# A helical minibinder on 5-hydroxyisourate hydrolase

The binder covered a patch of strands and loops on 5-hydroxyisourate hydrolase from Sordariales, where exposed leucines lay among polar and charged side chains. Two helices of the 78-residue minibinder faced this surface. All structures and binding outcomes here came from computation, not experiment.

Target sequence: MDEPTKDRITCHILDTTLGQPARSVRVSLSLLSTSTPAPGPLNPPPVFESTTDDDGRIKTWLPYSSATSSGEVPVYTLEDVFGSIKGTSRWTLKFDTEAYFGGPDKTFFPEVVVVFNVAEGERYHVPLLLAPYSYSTYRGS

Starting binder: QNDFAENLLRLLLFLLDDGGDDEEYLREAAELAQVFIAILKDAAENGGDDDEDEEEIDRILQEFQRLMEYLEEQAQQQ

Here is the predicted structure of the unmutated complex.
Amino acid sequence: MDEPTKDRITCHILDTTLGQPARSVRVSLSLLSTSTPAPGPLNPPPVFESTTDDDGRIKTWLPYSSATSSGEVPVYTLEDVFGSIKGTSRWTLKFDTEAYFGGPDKTFFPEVVVVFNVAEGERYHVPLLLAPYSYSTYRGS
Amino acid sequence: QNDFAENLLRLLLFLLDDGGDDEEYLREAAELAQVFIAILKDAAENGGDDDEDEEEIDRILQEFQRLMEYLEEQAQQQ
Repeated sequence: MDEPTKDRITCHILDTTLGQPARSVRVSLSLLSTSTPAPGPLNPPPVFESTTDDDGRIKTWLPYSSATSSGEVPVYTLEDVFGSIKGTSRWTLKFDTEAYFGGPDKTFFPEVVVVFNVAEGERYHVPLLLAPYSYSTYRGS
Repeated sequence: QNDFAENLLRLLLFLLDDGGDDEEYLREAAELAQVFIAILKDAAENGGDDDEDEEEIDRILQEFQRLMEYLEEQAQQQ
């Protein structure tokens, strides 16, 4: 039996100035808060990373591993973290738009930050319509 | 200039071509079209411009509306 290959949080970045998908955009996804006290493995909060594919999509996130772990390096997937959260949680997406546009003088937005709510057991799609001097986002279904 | 509106249309057509008849992609395209329509209407209102560009934006808005009707029809047939 094959499991779905997509994580619960997905992104799709479209470059509205060029009319094409925004490829190779670095994105981070981090847990900001939970409605109930976080279990011990969620402290410090995990940060997941990914990069958009040729279609401008993020479908999966790299497993989280603490940079400060020495001889023991625990590895957590996004599904592992969601499985340990009860109730609602709040998450932050950060898009490295400065690198995408080629430098700090190429965009008004060196970073786009989107904070959103996640209900227990739900999945979310977060599109980003990106231009050098404007952006739009919305909750996809 | 009308390049912005044409770029939005290009993106919508890209999504439709990439997804084929996959129900999830059709839904994404319909949602994107609604957002593009809202963006274009806002741009037309806040431009405050009575140039020929308003006619081109109106033409492109009509194309988006036609695509929305197509997408809704396809969703109902599934």

Each round changed the reference, meaning the best design so far, which at first was the starting binder. Residues belong to the binder unless marked as the target's.

## The edges of both helices

Round 1 combined F14Y, R27Q and E31D. In helix 1, F14 lay against target P21 and D55. In helix 2, R27 touched target S141, while E31 hydrogen-bonded to that serine and met target G140. The variant was predicted to bind much like the reference and was not kept. Y14 added a hydrogen bond to target D55, and the shorter D31 still bonded to the serine but lost the glycine contact.

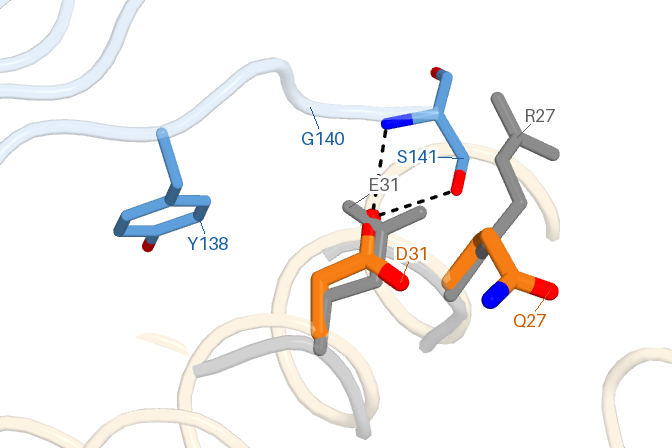
E31D and R27Q beside target Y138, G140 and S141, with old side chains gray, new ones orange and target residues blue. These views use one predicted model apiece and draw its polar contacts as dashes; only those that persist from model to model count as bonds in the text.

Round 2 made N7H, L8T and R10Y in helix 1. N7 and R10 hydrogen-bonded to the backbone of target T17 and L18, respectively, and L8 rested on target T16. Against the reference, the variant ranked lower for predicted binding. H7 kept its bond, but T8 lost steady contact and Y10 only grazed target G19. Either loss could have mattered.

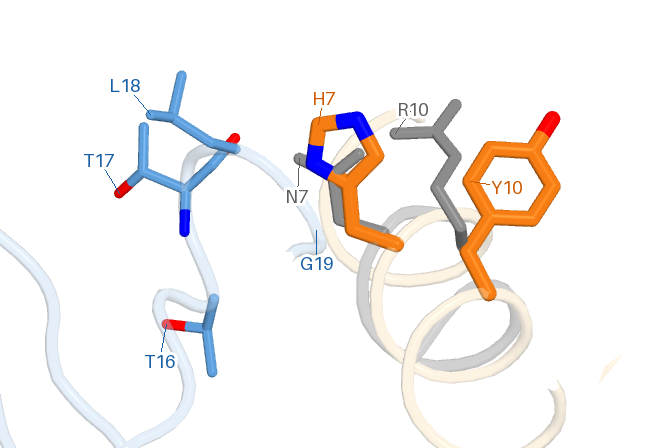
N7H and R10Y near target T16 to G19.

Round 3 brought R27Q, L32V and I39Q to helix 2. R27 touched target S141, L32 lay on target L14 and L129, and I39 brushed target L129 and S136. Given these changes, the model expected improved binding, and all three entered the reference. Q27 and Q39 made only faint contact. V32 stayed on target L14, V35 reached target L129, and E28 gained hydrogen bonds to target H12 and H125. The helix may have seated better, though no single change could be credited.

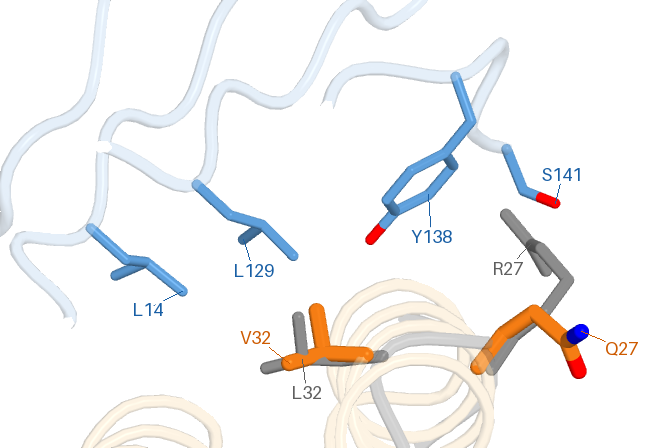
L32V and R27Q with target L14, L129, Y138 and S141.

## Helix 1 and the target's T16 to G19 segment

Round 4 tried N7A, removing the amide that bonded to the backbone of target T17. Predicted binding was essentially that of the reference, which stayed in place. A7 merely skimmed target T16 to G19, and F36 left target T16. The hydrogen bond seemed dispensable.

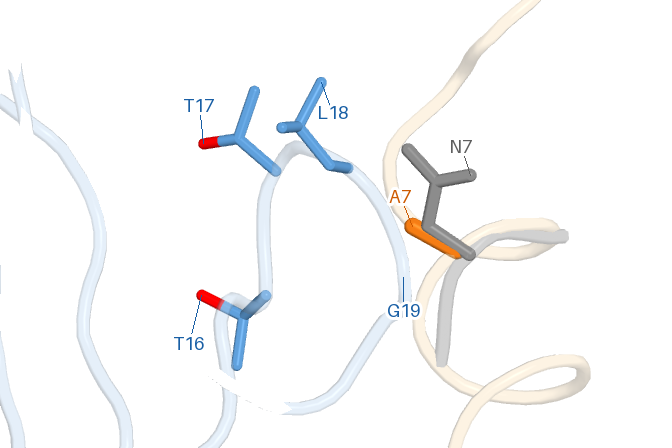
N7A beside target T16 to G19.

Round 5 made R10K, where arginine now simply rested on target G19. The variant ranked about level with the reference for computed binding and was set aside. Lysine made the same contact, suggesting that either long, basic side chain served.

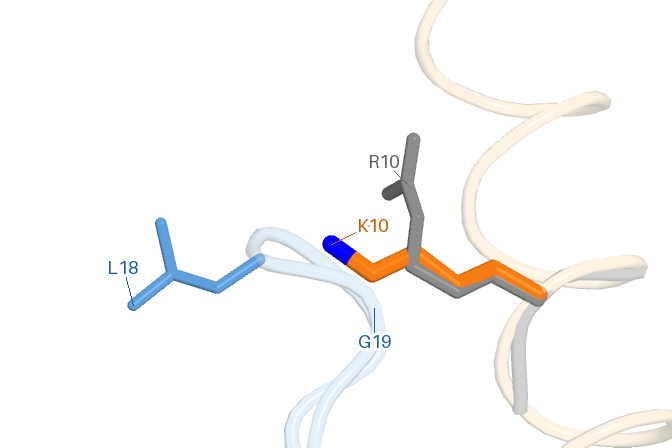
R10K near target L18 and G19.

## The target's tail and the central leucines

Round 6 introduced E31Y, replacing the glutamate bonded to the side chain and backbone of S141, the target's last residue. The model expected diminished binding. Y31 lay against target Y138 instead, E24 traded its salt bridge from target K6 to target R57, and L8 and Y25 lost contacts. The ring probably could not replace the polar link to the tail.

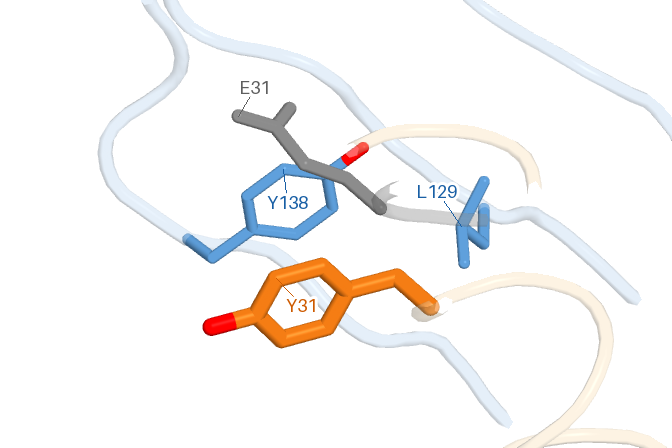
E31Y with target L129 and Y138, the old binder laid onto the new pose.

Round 7 tested L11Y in helix 1, where leucine nestled among target L14, T16, G19 and Q20. This variant was predicted to be a far weaker binder than the reference. It could not be placed reliably on the target, perhaps because tyrosine was too large for the site.

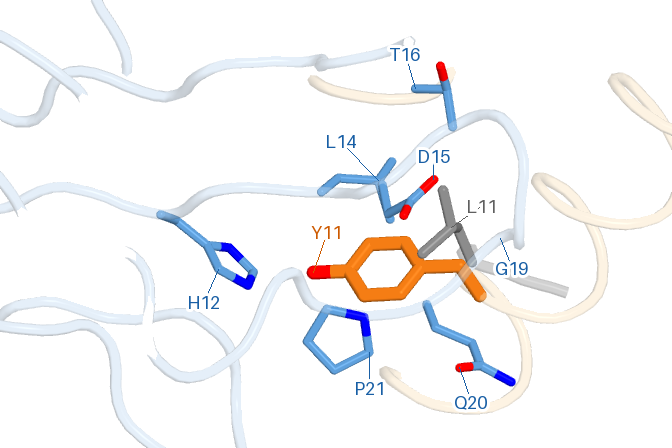
L11Y among target H12, L14, D15, T16 and G19 to P21.

Round 8 made L15F one turn along, at a leucine touching target L14. It ranked far below the reference for predicted binding. F15 met target H12 instead, and V32 also lost target L14. The ring likely disrupted the nonpolar cluster around that leucine.

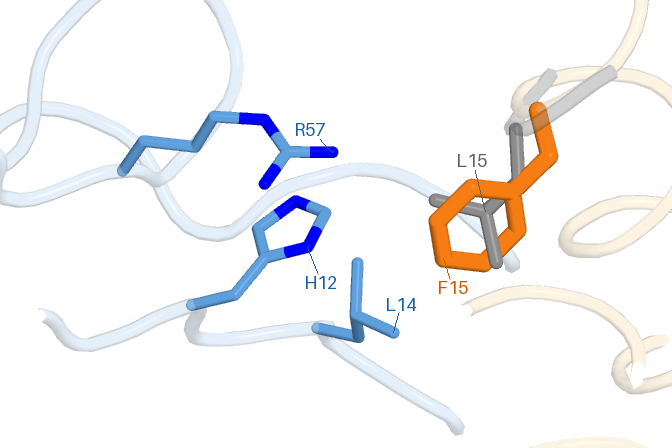
L15F with target H12, L14 and R57.

Round 9 tried E31L, again at the glutamate bonded to target S141. Computed binding was diminished. The pose shifted, with L31 lying against target P127, L129 and S136 to Y138, while Y25, V32 and V35 lost contacts. As with tyrosine, new nonpolar contact apparently did not repay the lost hydrogen bonds and the rearrangement.

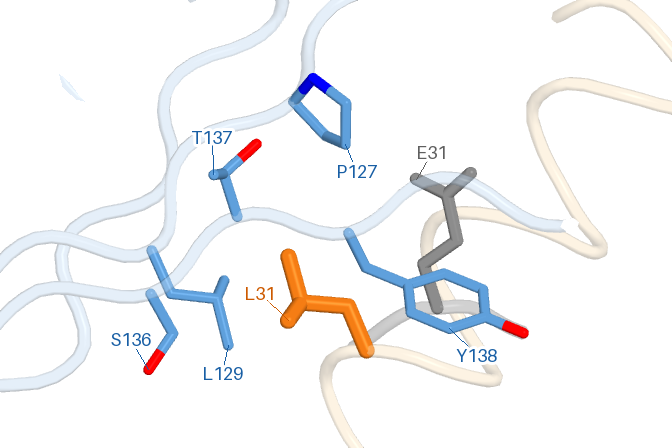
E31L with target P127, L129 and S136 to Y138, the old binder laid onto the new pose.

## Across the binding face

Round 10 combined R10K, F14Y and R66D. R10 touched target G19, F14 met target P21 and D55, and R66, in helix 3, had no steady target contact. The variant was a weaker predicted binder than the reference. Yet K10 bonded to the backbone of target L18, Y14 bonded to target D55, and D66 stayed clear. The contacts did not explain the decline.

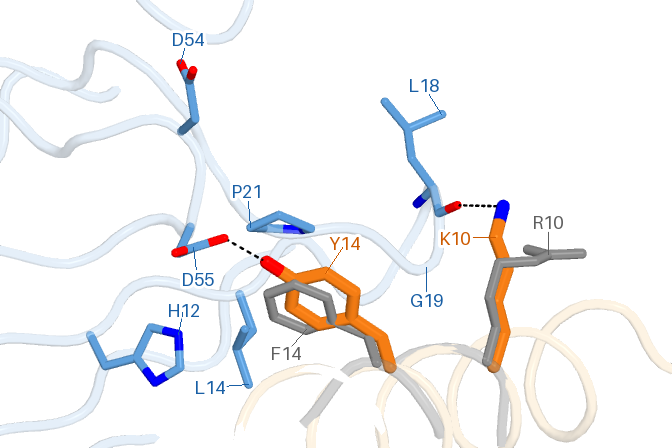
F14Y and R10K near target L18, G19, P21 and D55.

Round 11 made R10Q, L11I and E28K. R10 touched target G19, L11 filled its site beside target L14, and E28 bonded to target H12 and H125 while forming a salt bridge with target R57. The variant ranked far lower for modelled binding, and its placement was uncertain. Lysine may have repelled the target's arginine, or isoleucine's branching may have fitted poorly; the effects could not be separated.

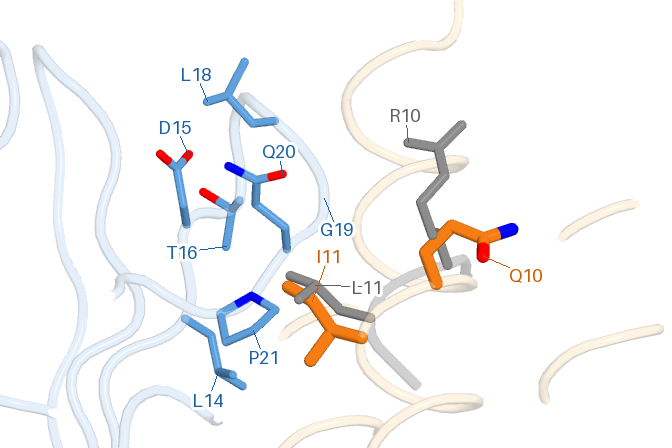
L11I and R10Q near target L14, T16, G19 and Q20, the variant laid onto the earlier pose.

Round 12 tested Q39T, at a helix 2 glutamine that brushed target L129 and S136. The model expected poorer binding. T39 made no steady contact. So faint a loss explained little, though threonine's lower preference for helices might have contributed.

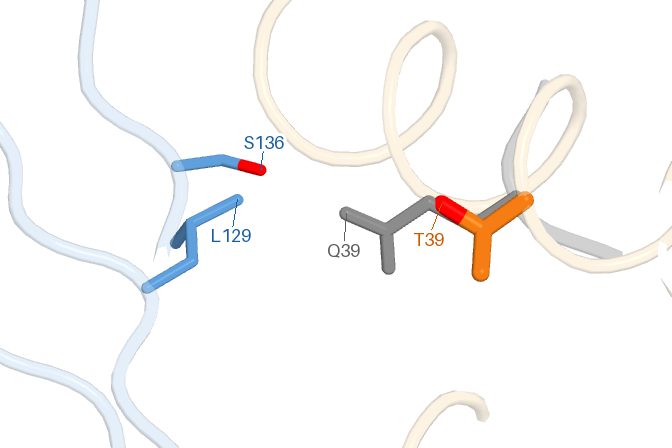
Q39T near target L129 and S136.

Round 13 made F14V, replacing the ring against target P21 and D55. This variant was predicted to bind more weakly than the reference. V14 kept the proline but lost the aspartate, and F36 left target T16. Valine probably covered too little surface.

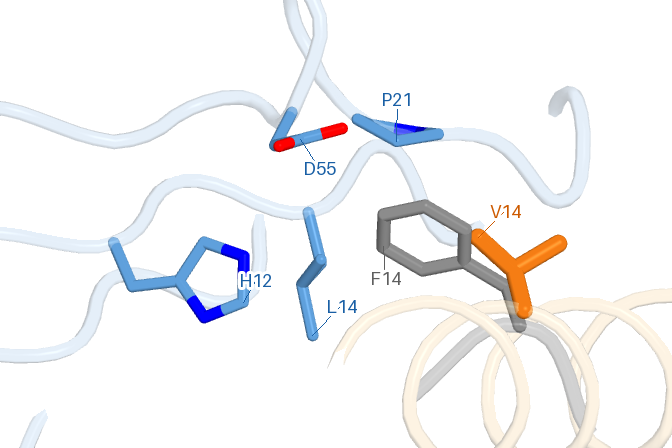
F14V with target H12, L14, P21 and D55.

Round 14 combined L15A, Q27K and E28A. L15 touched target L14, Q27 grazed target S141, and E28 engaged target H12, H125 and R57. The variant ranked far below the reference in predicted binding, with no dependable arrangement on the target. Stripping nonpolar and polar contacts together was a plausible cause, but no change was isolated.

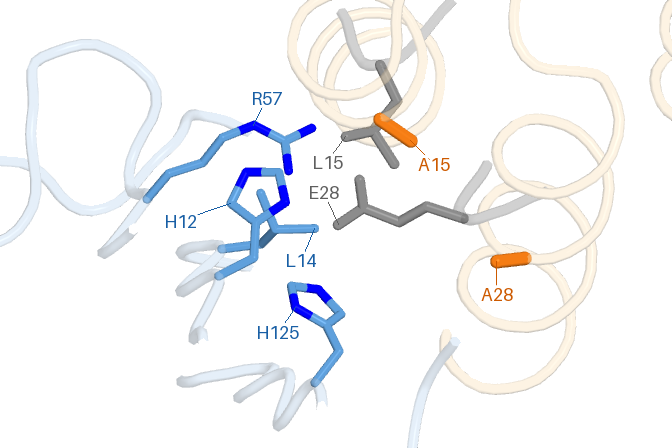
E28A and L15A near target H12, L14, R57 and H125, the variant laid onto the earlier pose.

Round 15 tried L11A, shortening the leucine set among target L14, T16, G19 and Q20. Expected binding fell sharply. Of these, A11 reached only G19. Together with the tyrosine result, this suggested a site that needed filling but had limited room.

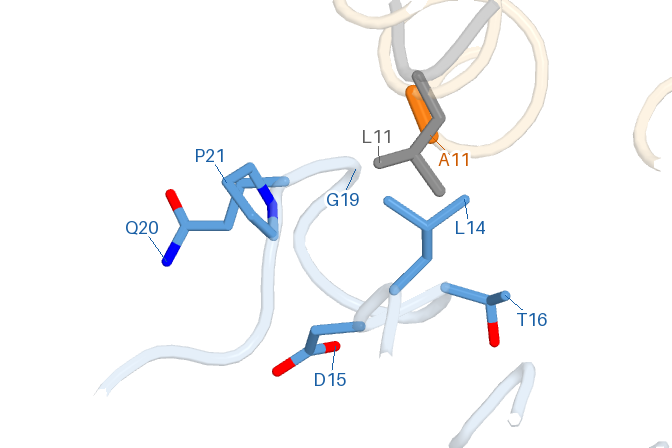
L11A among target L14, D15, T16 and G19 to P21.

## The polar patch and the rim

Round 16 made E28Q, neutralizing the glutamate that engaged target H12, H125 and R57. The variant was predicted to be a stronger binder and became the reference. Q28 hydrogen-bonded to target R57 and the backbone of target S141, and lay against target H125. An amide both donates and accepts hydrogen bonds, which may have let it link the arginine and the tail more profitably than a charge could.

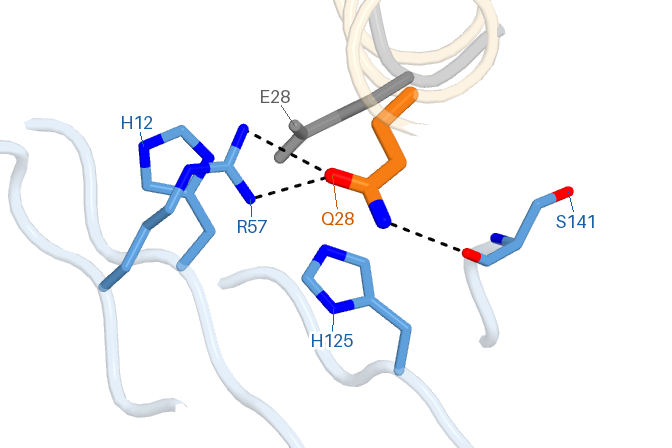
E28Q with target H12, R57, H125 and S141.

Round 17 tested F14Y alone, at the ring beside target P21 and D55. It ranked about equally with the reference for predicted binding and was not adopted. Y14 kept the proline contact and bonded to the aspartate, a gain perhaps offset by displacing water.

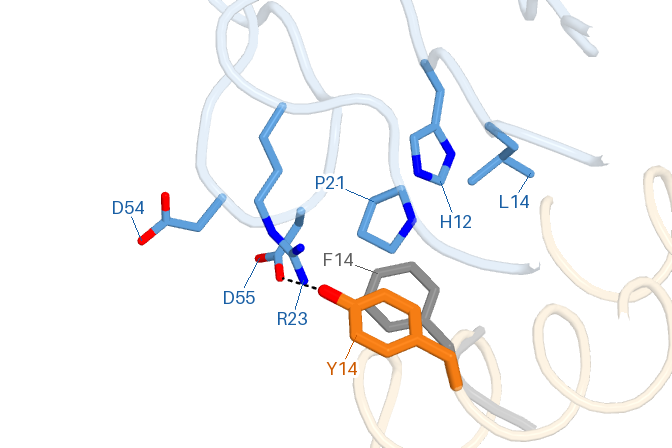
F14Y near target P21, R23, D54 and D55.

Round 18 combined N7A, E31D and A33G. N7 bonded to the backbone of target T17, E31 bonded to target S141, and A33, in helix 2, had no steady target contact. The model expected largely unaltered binding, so the reference stood. A7 skimmed the target, G33 stayed clear, and D31 bonded only to the serine's side chain, which apparently sufficed.

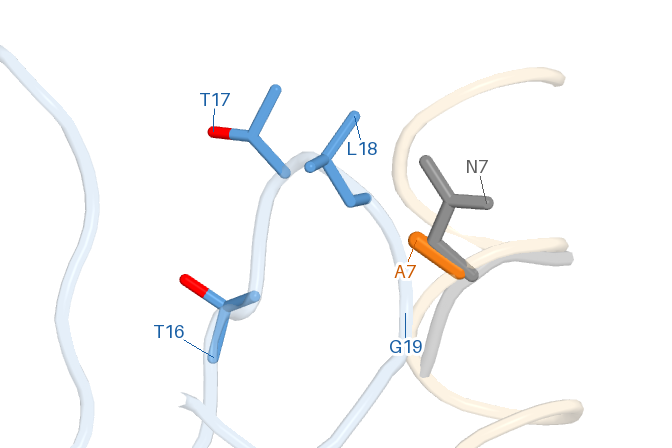
N7A beside target T16 to G19.

Round 19 made N7L, at the asparagine that bonded to target T17 and touched target L18 and G19. The variant was a far weaker predicted binder than the reference and could not be positioned with confidence. Since alanine was tolerated, leucine's nonpolar bulk against the target's backbone was a likelier cause than the missing bond.

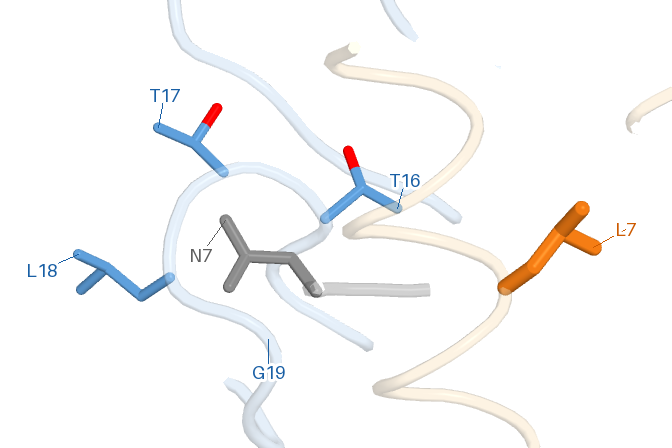
N7L near target T16 to G19, the variant laid onto the earlier pose.

## What the surface favored

The best design came from round 16 and carried R27Q, E28Q, L32V and I39Q. Its interface was modelled confidently, and its predicted binding was far better than at the start.

Final binder: QNDFAENLLRLLLFLLDDGGDDEEYLQQAAEVAQVFIAQLKDAAENGGDDDEDEEEIDRILQEFQRLMEYLEEQAQQQ

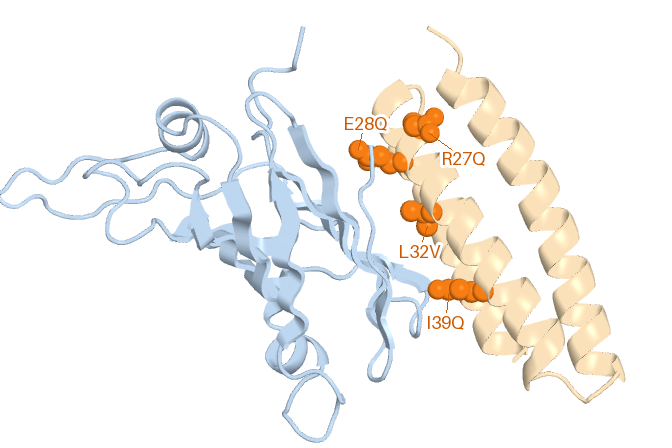
The final complex, with the target pale blue, the binder pale orange and side chains that differ from the start as orange spheres.

The predictions favored an aliphatic center around target L14: leucines at binder positions 11 and 15, supported by V32, with V35 and F36 covering target L129. Around it, they favored an aromatic ring at 14 against target P21, glutamine at 28 between target R57 and S141, and an acidic side chain at 31 bonded to that serine. At the rim, position 7 accepted asparagine or alanine, position 10 accepted arginine or lysine, and glutamine outranked threonine at 39.

They argued against alanine or tyrosine at 11, phenylalanine at 15, valine at 14, leucine at 7, and leucine or tyrosine at 31. Overall, the model preferred a closely fitted nonpolar center with polar partners for the target's arginine and tail.